This walk-through follows a nanobody, a single-domain antibody fragment, as substitutions are tried on it against chaperone NapD from Rhodobacterales, a protein that helps the periplasmic nitrate reductase mature. The target chain shown may be only one domain of it.

Target, NapD: MTEVVHISSLLLRADPQKFEQILAEVAKIEMAEVPLSDPSGKIIVTLETENQSAIVEALTQLQLLDGVVSASLVYHQTD

Starting nanobody: QVQLVESGGGSVQAGGSLRLSCAASGSTSGIFLMAWFRQAPGKGREGVAVIVGGTHYADAVKGRFTISQDNAKNTLYLQMNSLKPEDTAMYYCAAESWDGPRVGSDGIDIYGYWGQGTQVTVSS

Everything said here about structure and binding comes from computer prediction; none of it has been measured in a laboratory. Both chains are numbered sequentially from their first residue. Each candidate is compared with the reference, the best design so far, and its substitutions are kept only if it replaces that reference.

The site on the target is built mostly from strands. Leu11, Ile44 and Val74 give it a greasy centre, Arg13 and Lys42 add positive charge, and Leu36, Ser37 and Asp38 form one edge. Ser9 and Tyr75 lie in another part of the site. The nanobody meets this surface with its three variable loops, CDR1 to CDR3. In CDR1, Phe32 lies against target Leu11, Lys42 and Ile44, and Leu33 against Val74. In CDR2, Val50 and Val52 add nonpolar contacts, while His56 hydrogen-bonds to Ser9 and touches Tyr75. In CDR3, Glu96 forms salt bridges with Arg13 and Lys42, Trp98 covers Leu36 through Asp38 as well as Lys42, and Ile110 sits on Leu11, Ser72 and Val74.

The first candidate carries Leu33→Phe in CDR1 and Ser97→Asn in CDR3. Together they are predicted to be neutral, and the reference stays. Leu33 touches only target Val74; Phe33 also reaches Leu11 and Ile44. Against that, residue 97 gives up its backbone hydrogen bond to Lys42 and keeps only a slight contact with Arg13. The added nonpolar contact may be offset by the lost hydrogen bond.

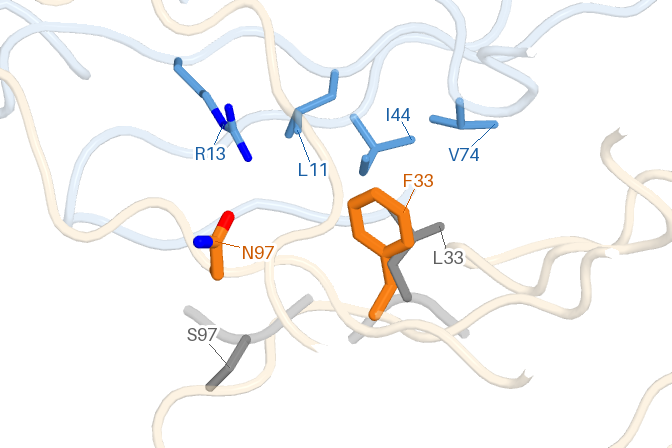
Leu33→Phe and Ser97→Asn near target Leu11, Arg13, Ile44 and Val74, with old side chains gray, new ones orange and target residues blue. Dashes in these pictures mark polar contacts in a single prediction; only those that persist from model to model count as bonds in the text.

Next come Gly100→Ser and Asp109→Glu, both in CDR3. Predicted affinity is essentially unchanged, so neither is carried forward. Ser100 gains a backbone hydrogen bond to target Lys42, where Gly100 made only a faint contact. Residue 109 grazes Arg13 before and after, and its negative charge is preserved, which probably makes this a mild exchange.

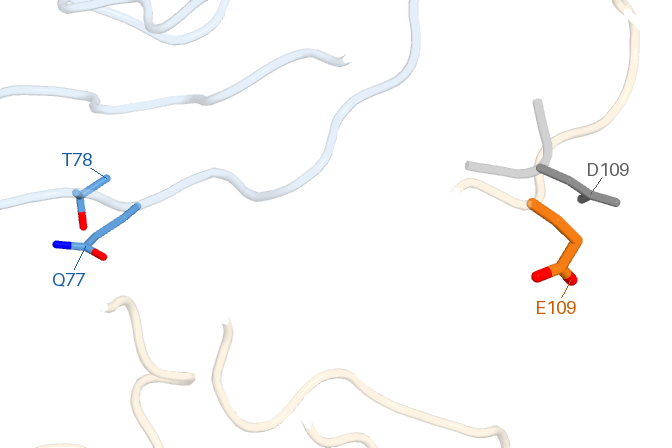
Asp109→Glu, shown with target Gln77 and Thr78.

A third candidate combines Phe32→Thr in CDR1 with Val50→Ala in CDR2. It is a far poorer predicted binder, and the reference holds. Phe32 covers target Leu11, Lys42 and Ile44, while Val50 touches Val74 and Tyr75; for the new pair, the model finds no placement it trusts. Both substitutions shrink a nonpolar side chain over a largely greasy patch, a likely reason for the fall, though the two effects cannot be separated.

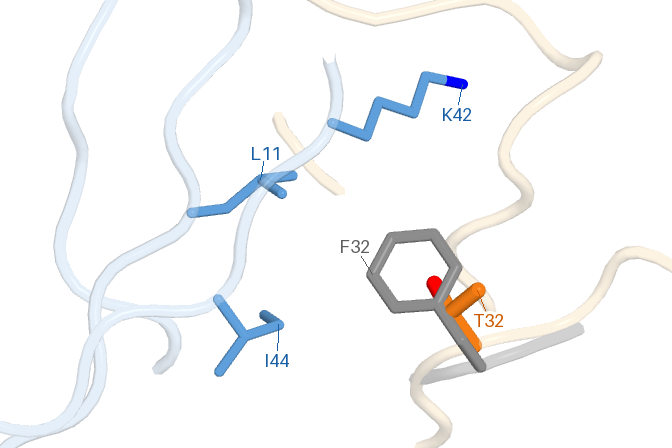
Phe32→Thr, laid onto the earlier design's pose, beside target Leu11, Lys42 and Ile44.

Trp98→Tyr and Ile110→Val are then tried together in CDR3. Predicted affinity falls sharply, and both are dropped. Trp98 spans target Leu36, Ser37, Asp38 and Lys42, and Ile110 rests on Leu11, Ser72 and Val74 while its backbone bonds to Arg13. The candidate has no reliable predicted pose. Tyrosine is aromatic but smaller than tryptophan, and valine is smaller than isoleucine, so lost coverage may be to blame.

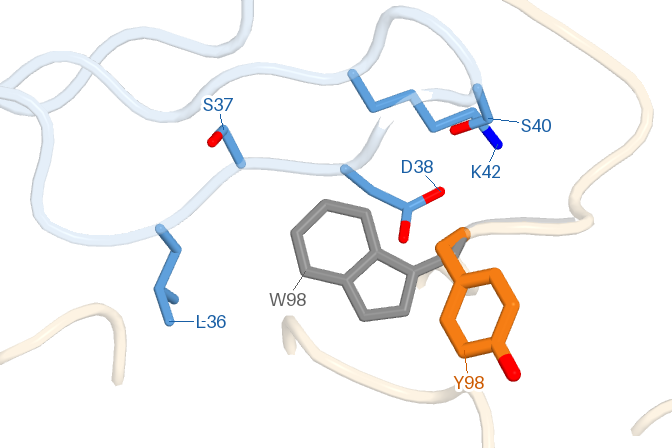
Trp98→Tyr, laid onto the earlier design's pose, with target Leu36, Ser37, Asp38, Ser40 and Lys42.

Trp98→Tyr returns, now beside Tyr57→Leu in CDR2. Again the pair is predicted to be strongly deleterious, and the reference is unchanged. Tyr57 has no steady contact with the target, whereas Trp98 has the broad contacts just described. That makes the smaller residue at 98 the likelier problem, but with no trusted pose and two substitutions at once, this remains an inference.

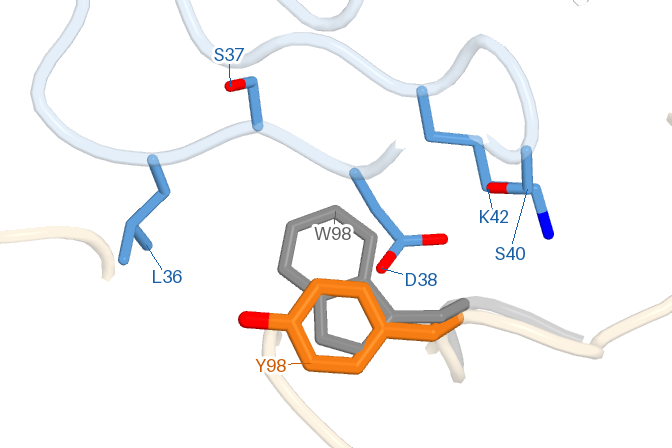
Trp98→Tyr in a second pairing, laid onto the earlier design's pose, with target Leu36, Ser37, Asp38, Ser40 and Lys42.

Four CDR3 substitutions follow: Pro101→Thr, Val103→Ile, Ile108→Glu and Asp109→Gly. This candidate is a much poorer predicted binder and is set aside. The original residues make only slight contacts, with target Lys42, Arg13, Thr78 and Arg13 respectively, and the new version has no dependable pose. Such faint contacts do not explain so large a loss, and nothing here shows which substitution matters most.

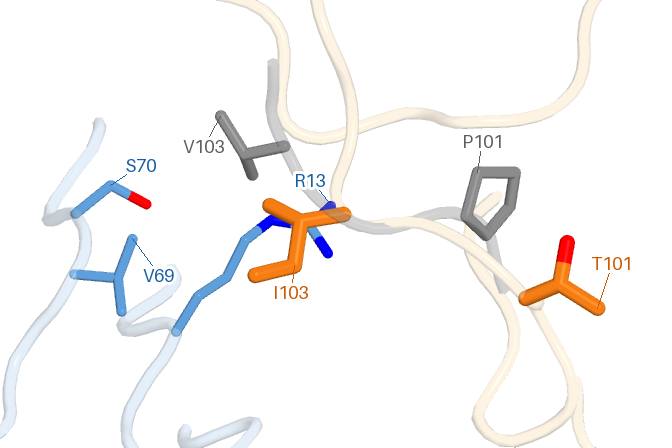
Pro101→Thr and Val103→Ile, laid onto the earlier design's pose, near target Arg13, Val69 and Ser70.

Another group of four joins Tyr57→Phe in CDR2 to Glu96→Ile, Ser97→Asn and Ile108→Leu in CDR3. Predicted affinity decreases greatly, leaving the reference in place. Glu96 holds salt bridges to target Arg13 and Lys42, and isoleucine has no charge with which to replace them. That is a plausible cause, though the pose is no longer trustworthy and the other three substitutions share the result.

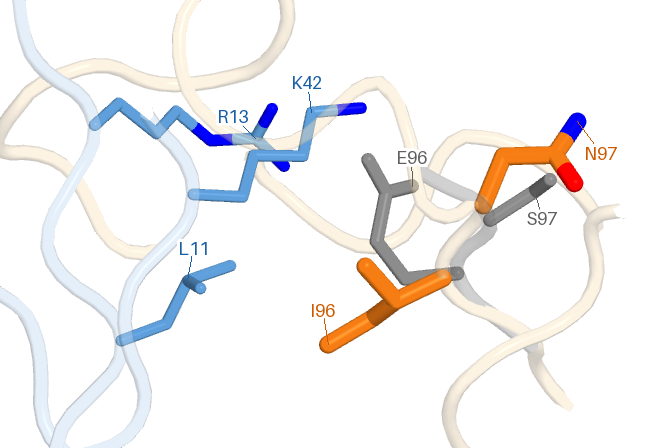
Glu96→Ile and Ser97→Asn, laid onto the earlier design's pose, beside target Leu11, Arg13 and Lys42.

The next candidate has Leu33→Ile in CDR1, His56→Tyr in CDR2, and Arg102→Asn and Ser105→Thr in CDR3. It is a better predicted binder, and all four substitutions enter the reference. Ile33 still touches target Val74. Tyr56 trades the hydrogen bond to Ser9 for wider contact with Ile7, Ser8, Ser9, Tyr75 and Gln77. Asn102 and Thr105 add only light touches, and Glu96 loses its salt bridge to Arg13. The larger aromatic ring at 56 may help, but the gain belongs to the group.

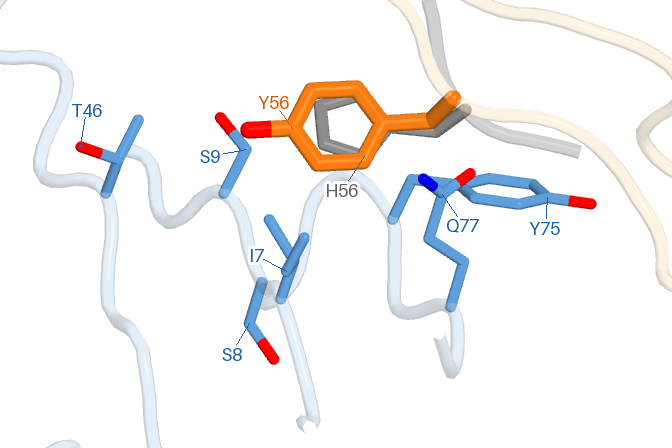
His56→Tyr among target Ile7, Ser8, Ser9, Thr46, Tyr75 and Gln77.

From this new reference, Ala58→Pro in CDR2 is paired with Glu96→Asp in CDR3. The pair is predicted to be deleterious, and neither is kept. Ala58 loses its backbone hydrogen bond to target Tyr75, as expected for proline, which has no backbone N–H to offer. Asp96 keeps the negative charge and bridges both Arg13 and Lys42. The contacts therefore point more towards position 58, without proving it.

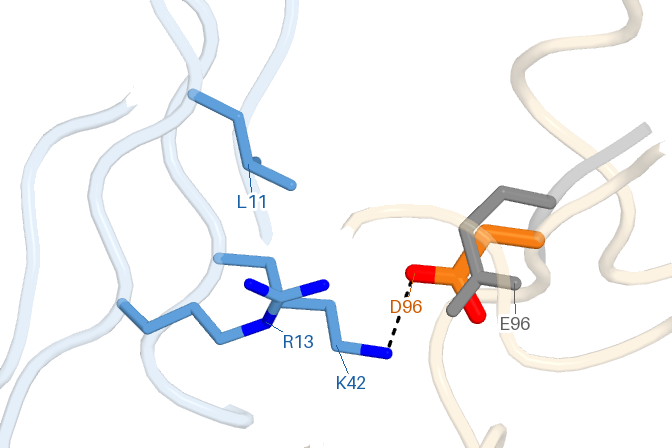
Glu96→Asp beside target Leu11, Arg13 and Lys42.

Val103→Thr in CDR3 is tested alone. It is predicted to be neutral, so valine stays. Val103 has no steady contact; Thr103 brushes target Arg13, and the neighbouring Asn102 gains a backbone hydrogen bond to the same residue. These small additions evidently do not shift the prediction.

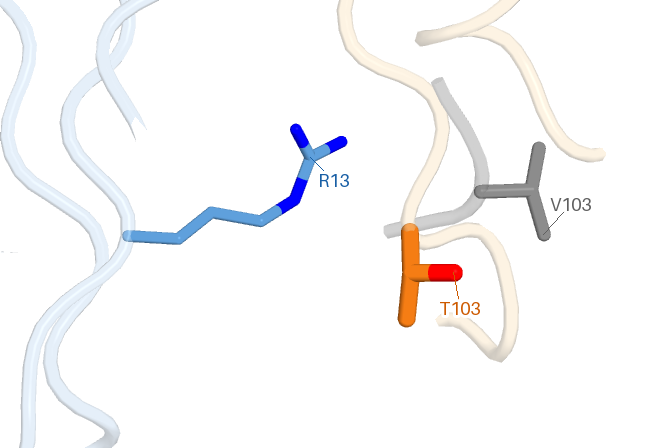
Val103→Thr beside target Arg13.

Thr105→Arg, also in CDR3, is another single substitution. Here predicted affinity drops steeply, and threonine remains. Thr105 only grazes target Ser72 and Leu73, yet the arginine version has no convincing pose. A long, charged side chain may simply be too large for a place that suits a small one.

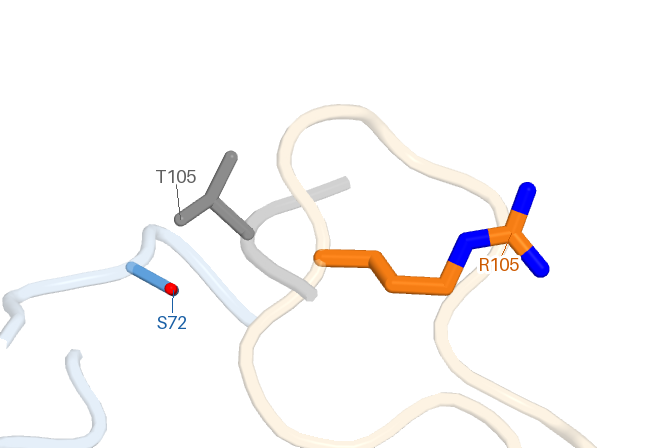
Thr105→Arg near target Ser72.

Tyr56→Val and Ala58→Ile in CDR2 are now combined with Trp98→Asn and Ile110→Phe in CDR3. The result is a drastically poorer predicted binder, and the reference stands. Tyr56 and Trp98 both make broad contacts, which the smaller valine and asparagine are unlikely to match. Ala58 and Ile110 also change, however, and no pose is trusted, so the blame cannot be divided.

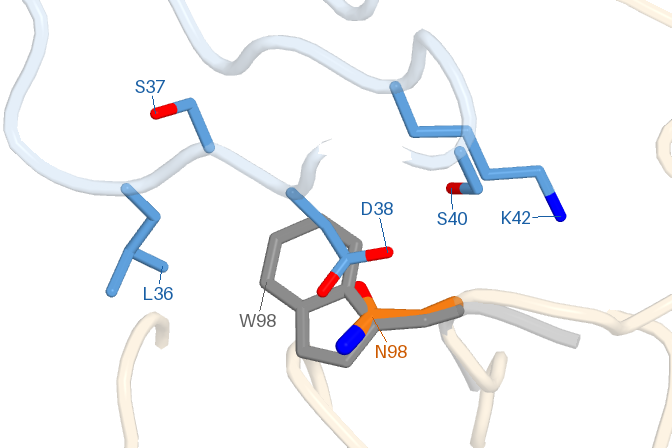
Trp98→Asn, laid onto the earlier design's pose, with target Leu36, Ser37, Asp38, Ser40 and Lys42.

Two glycines change next: Gly53→Ala in CDR2 and Gly104→Ala in CDR3. Predicted affinity rises markedly, and both alanines join the reference. Ala53 settles against target Pro35 and Leu36, where Gly53 made slight contact, and Ala104 brushes Val69 and Ser70. Elsewhere, Tyr56 hydrogen-bonds to Ser9 and Glu96 regains its salt bridge to Arg13. A small nonpolar methyl group probably suits these spots, though the two contributions are not separated.

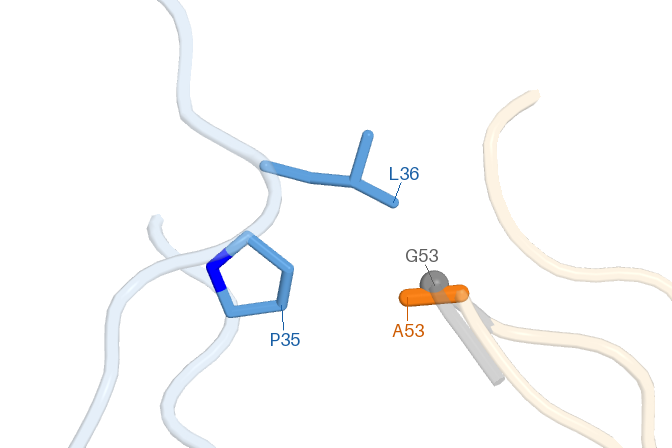
Gly53→Ala against target Pro35 and Leu36.

The following candidate carries Ile33→Leu in CDR1, Ala53→Gly and Tyr56→His in CDR2, and Gly100→Ser in CDR3. It is predicted to be heavily deleterious, so the reference is retained. Leu33 still touches target Val74, and Ser100 keeps the backbone hydrogen bond to Lys42. Gly53, however, loses its hold on Pro35, and His56 no longer reaches Ile7, Ser8 or Gln77. Reduced contact in CDR2 is the likeliest reason, shared between those two positions.

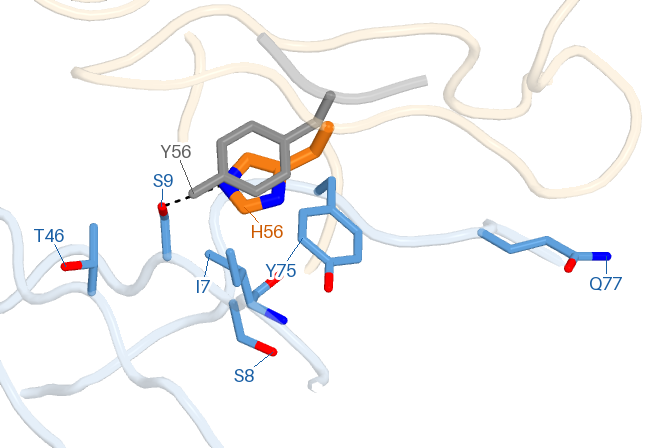
Tyr56→His among target Ile7, Ser8, Ser9, Thr46, Tyr75 and Gln77.

Gly54→Leu in CDR2 is tried by itself. It is predicted to be beneficial and becomes part of the reference. Gly54 has no steady contact, whereas Leu54 lightly touches target Ile7 and Thr46, and the side chain of Tyr56 gains hydrogen bonds to the backbones of Ser8 and Ser9. A nonpolar side chain near Ile7 is a reasonable, if modest, explanation.

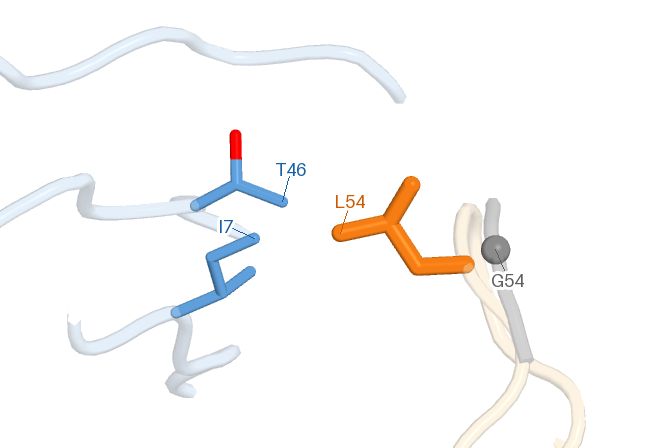
Gly54→Leu beside target Ile7 and Thr46.

Gly30→Ser in CDR1 and Gly107→Met in CDR3 come as a pair. The candidate is a poorer predicted binder, and both glycines stay. Neither position steadily touches the target before or after. Losses appear elsewhere: Ile33 leaves target Val74, Asn102 leaves Lys42, and Thr105 loses its hydrogen bond to Arg13. An indirect effect is possible, but the contacts do not reveal its source.

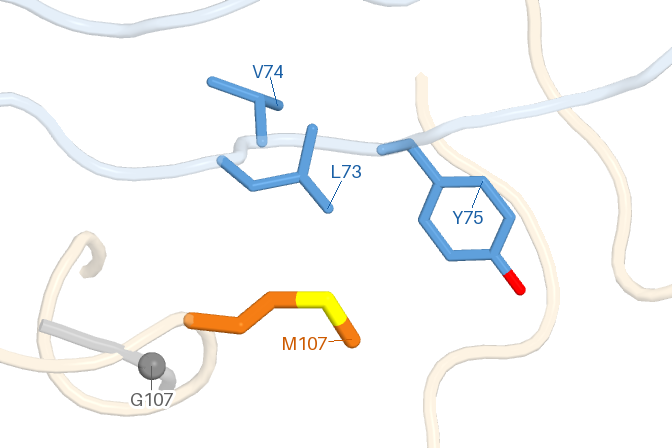
Gly107→Met, shown with target Leu73, Val74 and Tyr75.

Gly100→Ser reappears, this time with Ala104→Gly, both in CDR3. Predicted affinity barely moves, and the reference is kept. Residue 100 holds its backbone hydrogen bond to target Lys42. Gly104 gives up Ala104's contact with Val69 but gains a backbone hydrogen bond to Arg13, while Asn102 loses its side-chain bond to the backbone of Ala14. These gains and losses may roughly cancel.

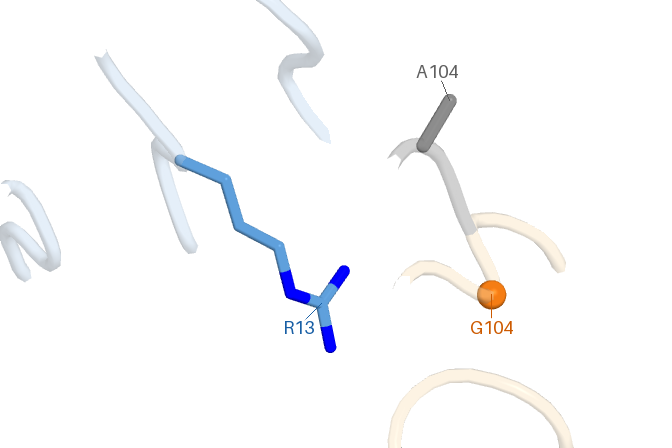
Ala104→Gly near target Arg13, with the old binder laid onto the new pose.

Phe32→Asp in CDR1 is joined by Ala58→Leu in CDR2. Predicted affinity collapses, and neither substitution is adopted. Phe32 lies on target Leu11, Lys42 and Ile44, and Ala58 makes a backbone hydrogen bond to Tyr75; the candidate keeps no credible pose. A charged side chain is poorly suited to the greasy Leu11 and Ile44, though the larger residue at 58 may also contribute.

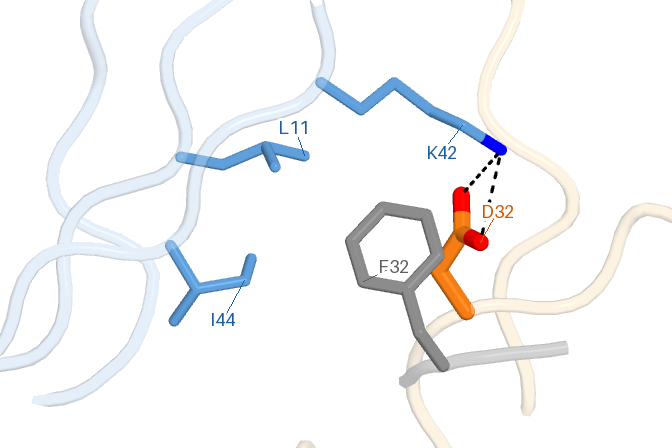
Phe32→Asp beside target Leu11, Lys42 and Ile44.

The best design is therefore the reference set by Gly54→Leu. It differs from the start by Leu33→Ile, Gly53→Ala, Gly54→Leu, His56→Tyr, Arg102→Asn, Gly104→Ala and Ser105→Thr, and is predicted to bind far better.

Best design: QVQLVESGGGSVQAGGSLRLSCAASGSTSGIFIMAWFRQAPGKGREGVAVIVALTYYADAVKGRFTISQDNAKNTLYLQMNSLKPEDTAMYYCAAESWDGPNVATDGIDIYGYWGQGTQVTVSS

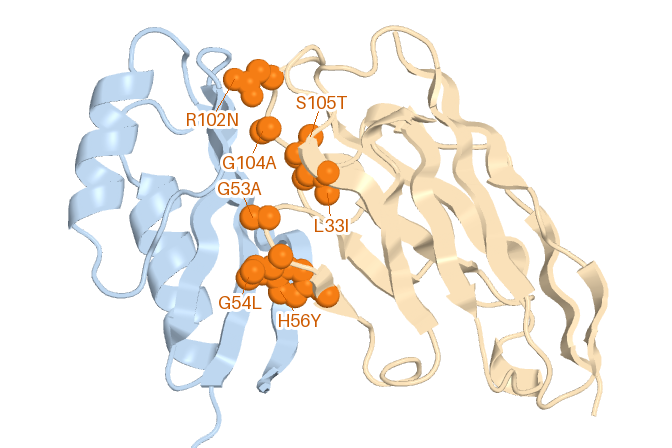
The whole complex, target pale blue and binder pale orange, with the side chains that differ from the start as orange spheres.

What does this target want from a binder? The predictions favor a large aromatic at binder position 98, over target Leu36 to Asp38 and Lys42: tryptophan stays, while tyrosine and asparagine appear only in failing combinations. They favor phenylalanine at 32, against Leu11 and Ile44, over small polar or charged replacements. An acid at 96 suits Arg13 and Lys42, with glutamate the safest choice. Tyrosine at 56 spreads across Ile7 to Ser9, Tyr75 and Gln77 more widely than histidine.

Smaller positions matter too. Leucine at 54 has the clearest support, because it was tested alone; alanine at 53 looks helpful but always changed in company. Position 105 favors small threonine over arginine, another single-substitution result. Alanine at 58 is best left alone, since proline, isoleucine and leucine all sit in losing candidates, and isoleucine at 110 deserves similar caution. Positions 100, 103 and 104 tolerate some small exchanges. The habits to avoid are trimming the aromatic contacts, removing the acid at 96, and putting bulk or charge where a small or nonpolar side chain already fits.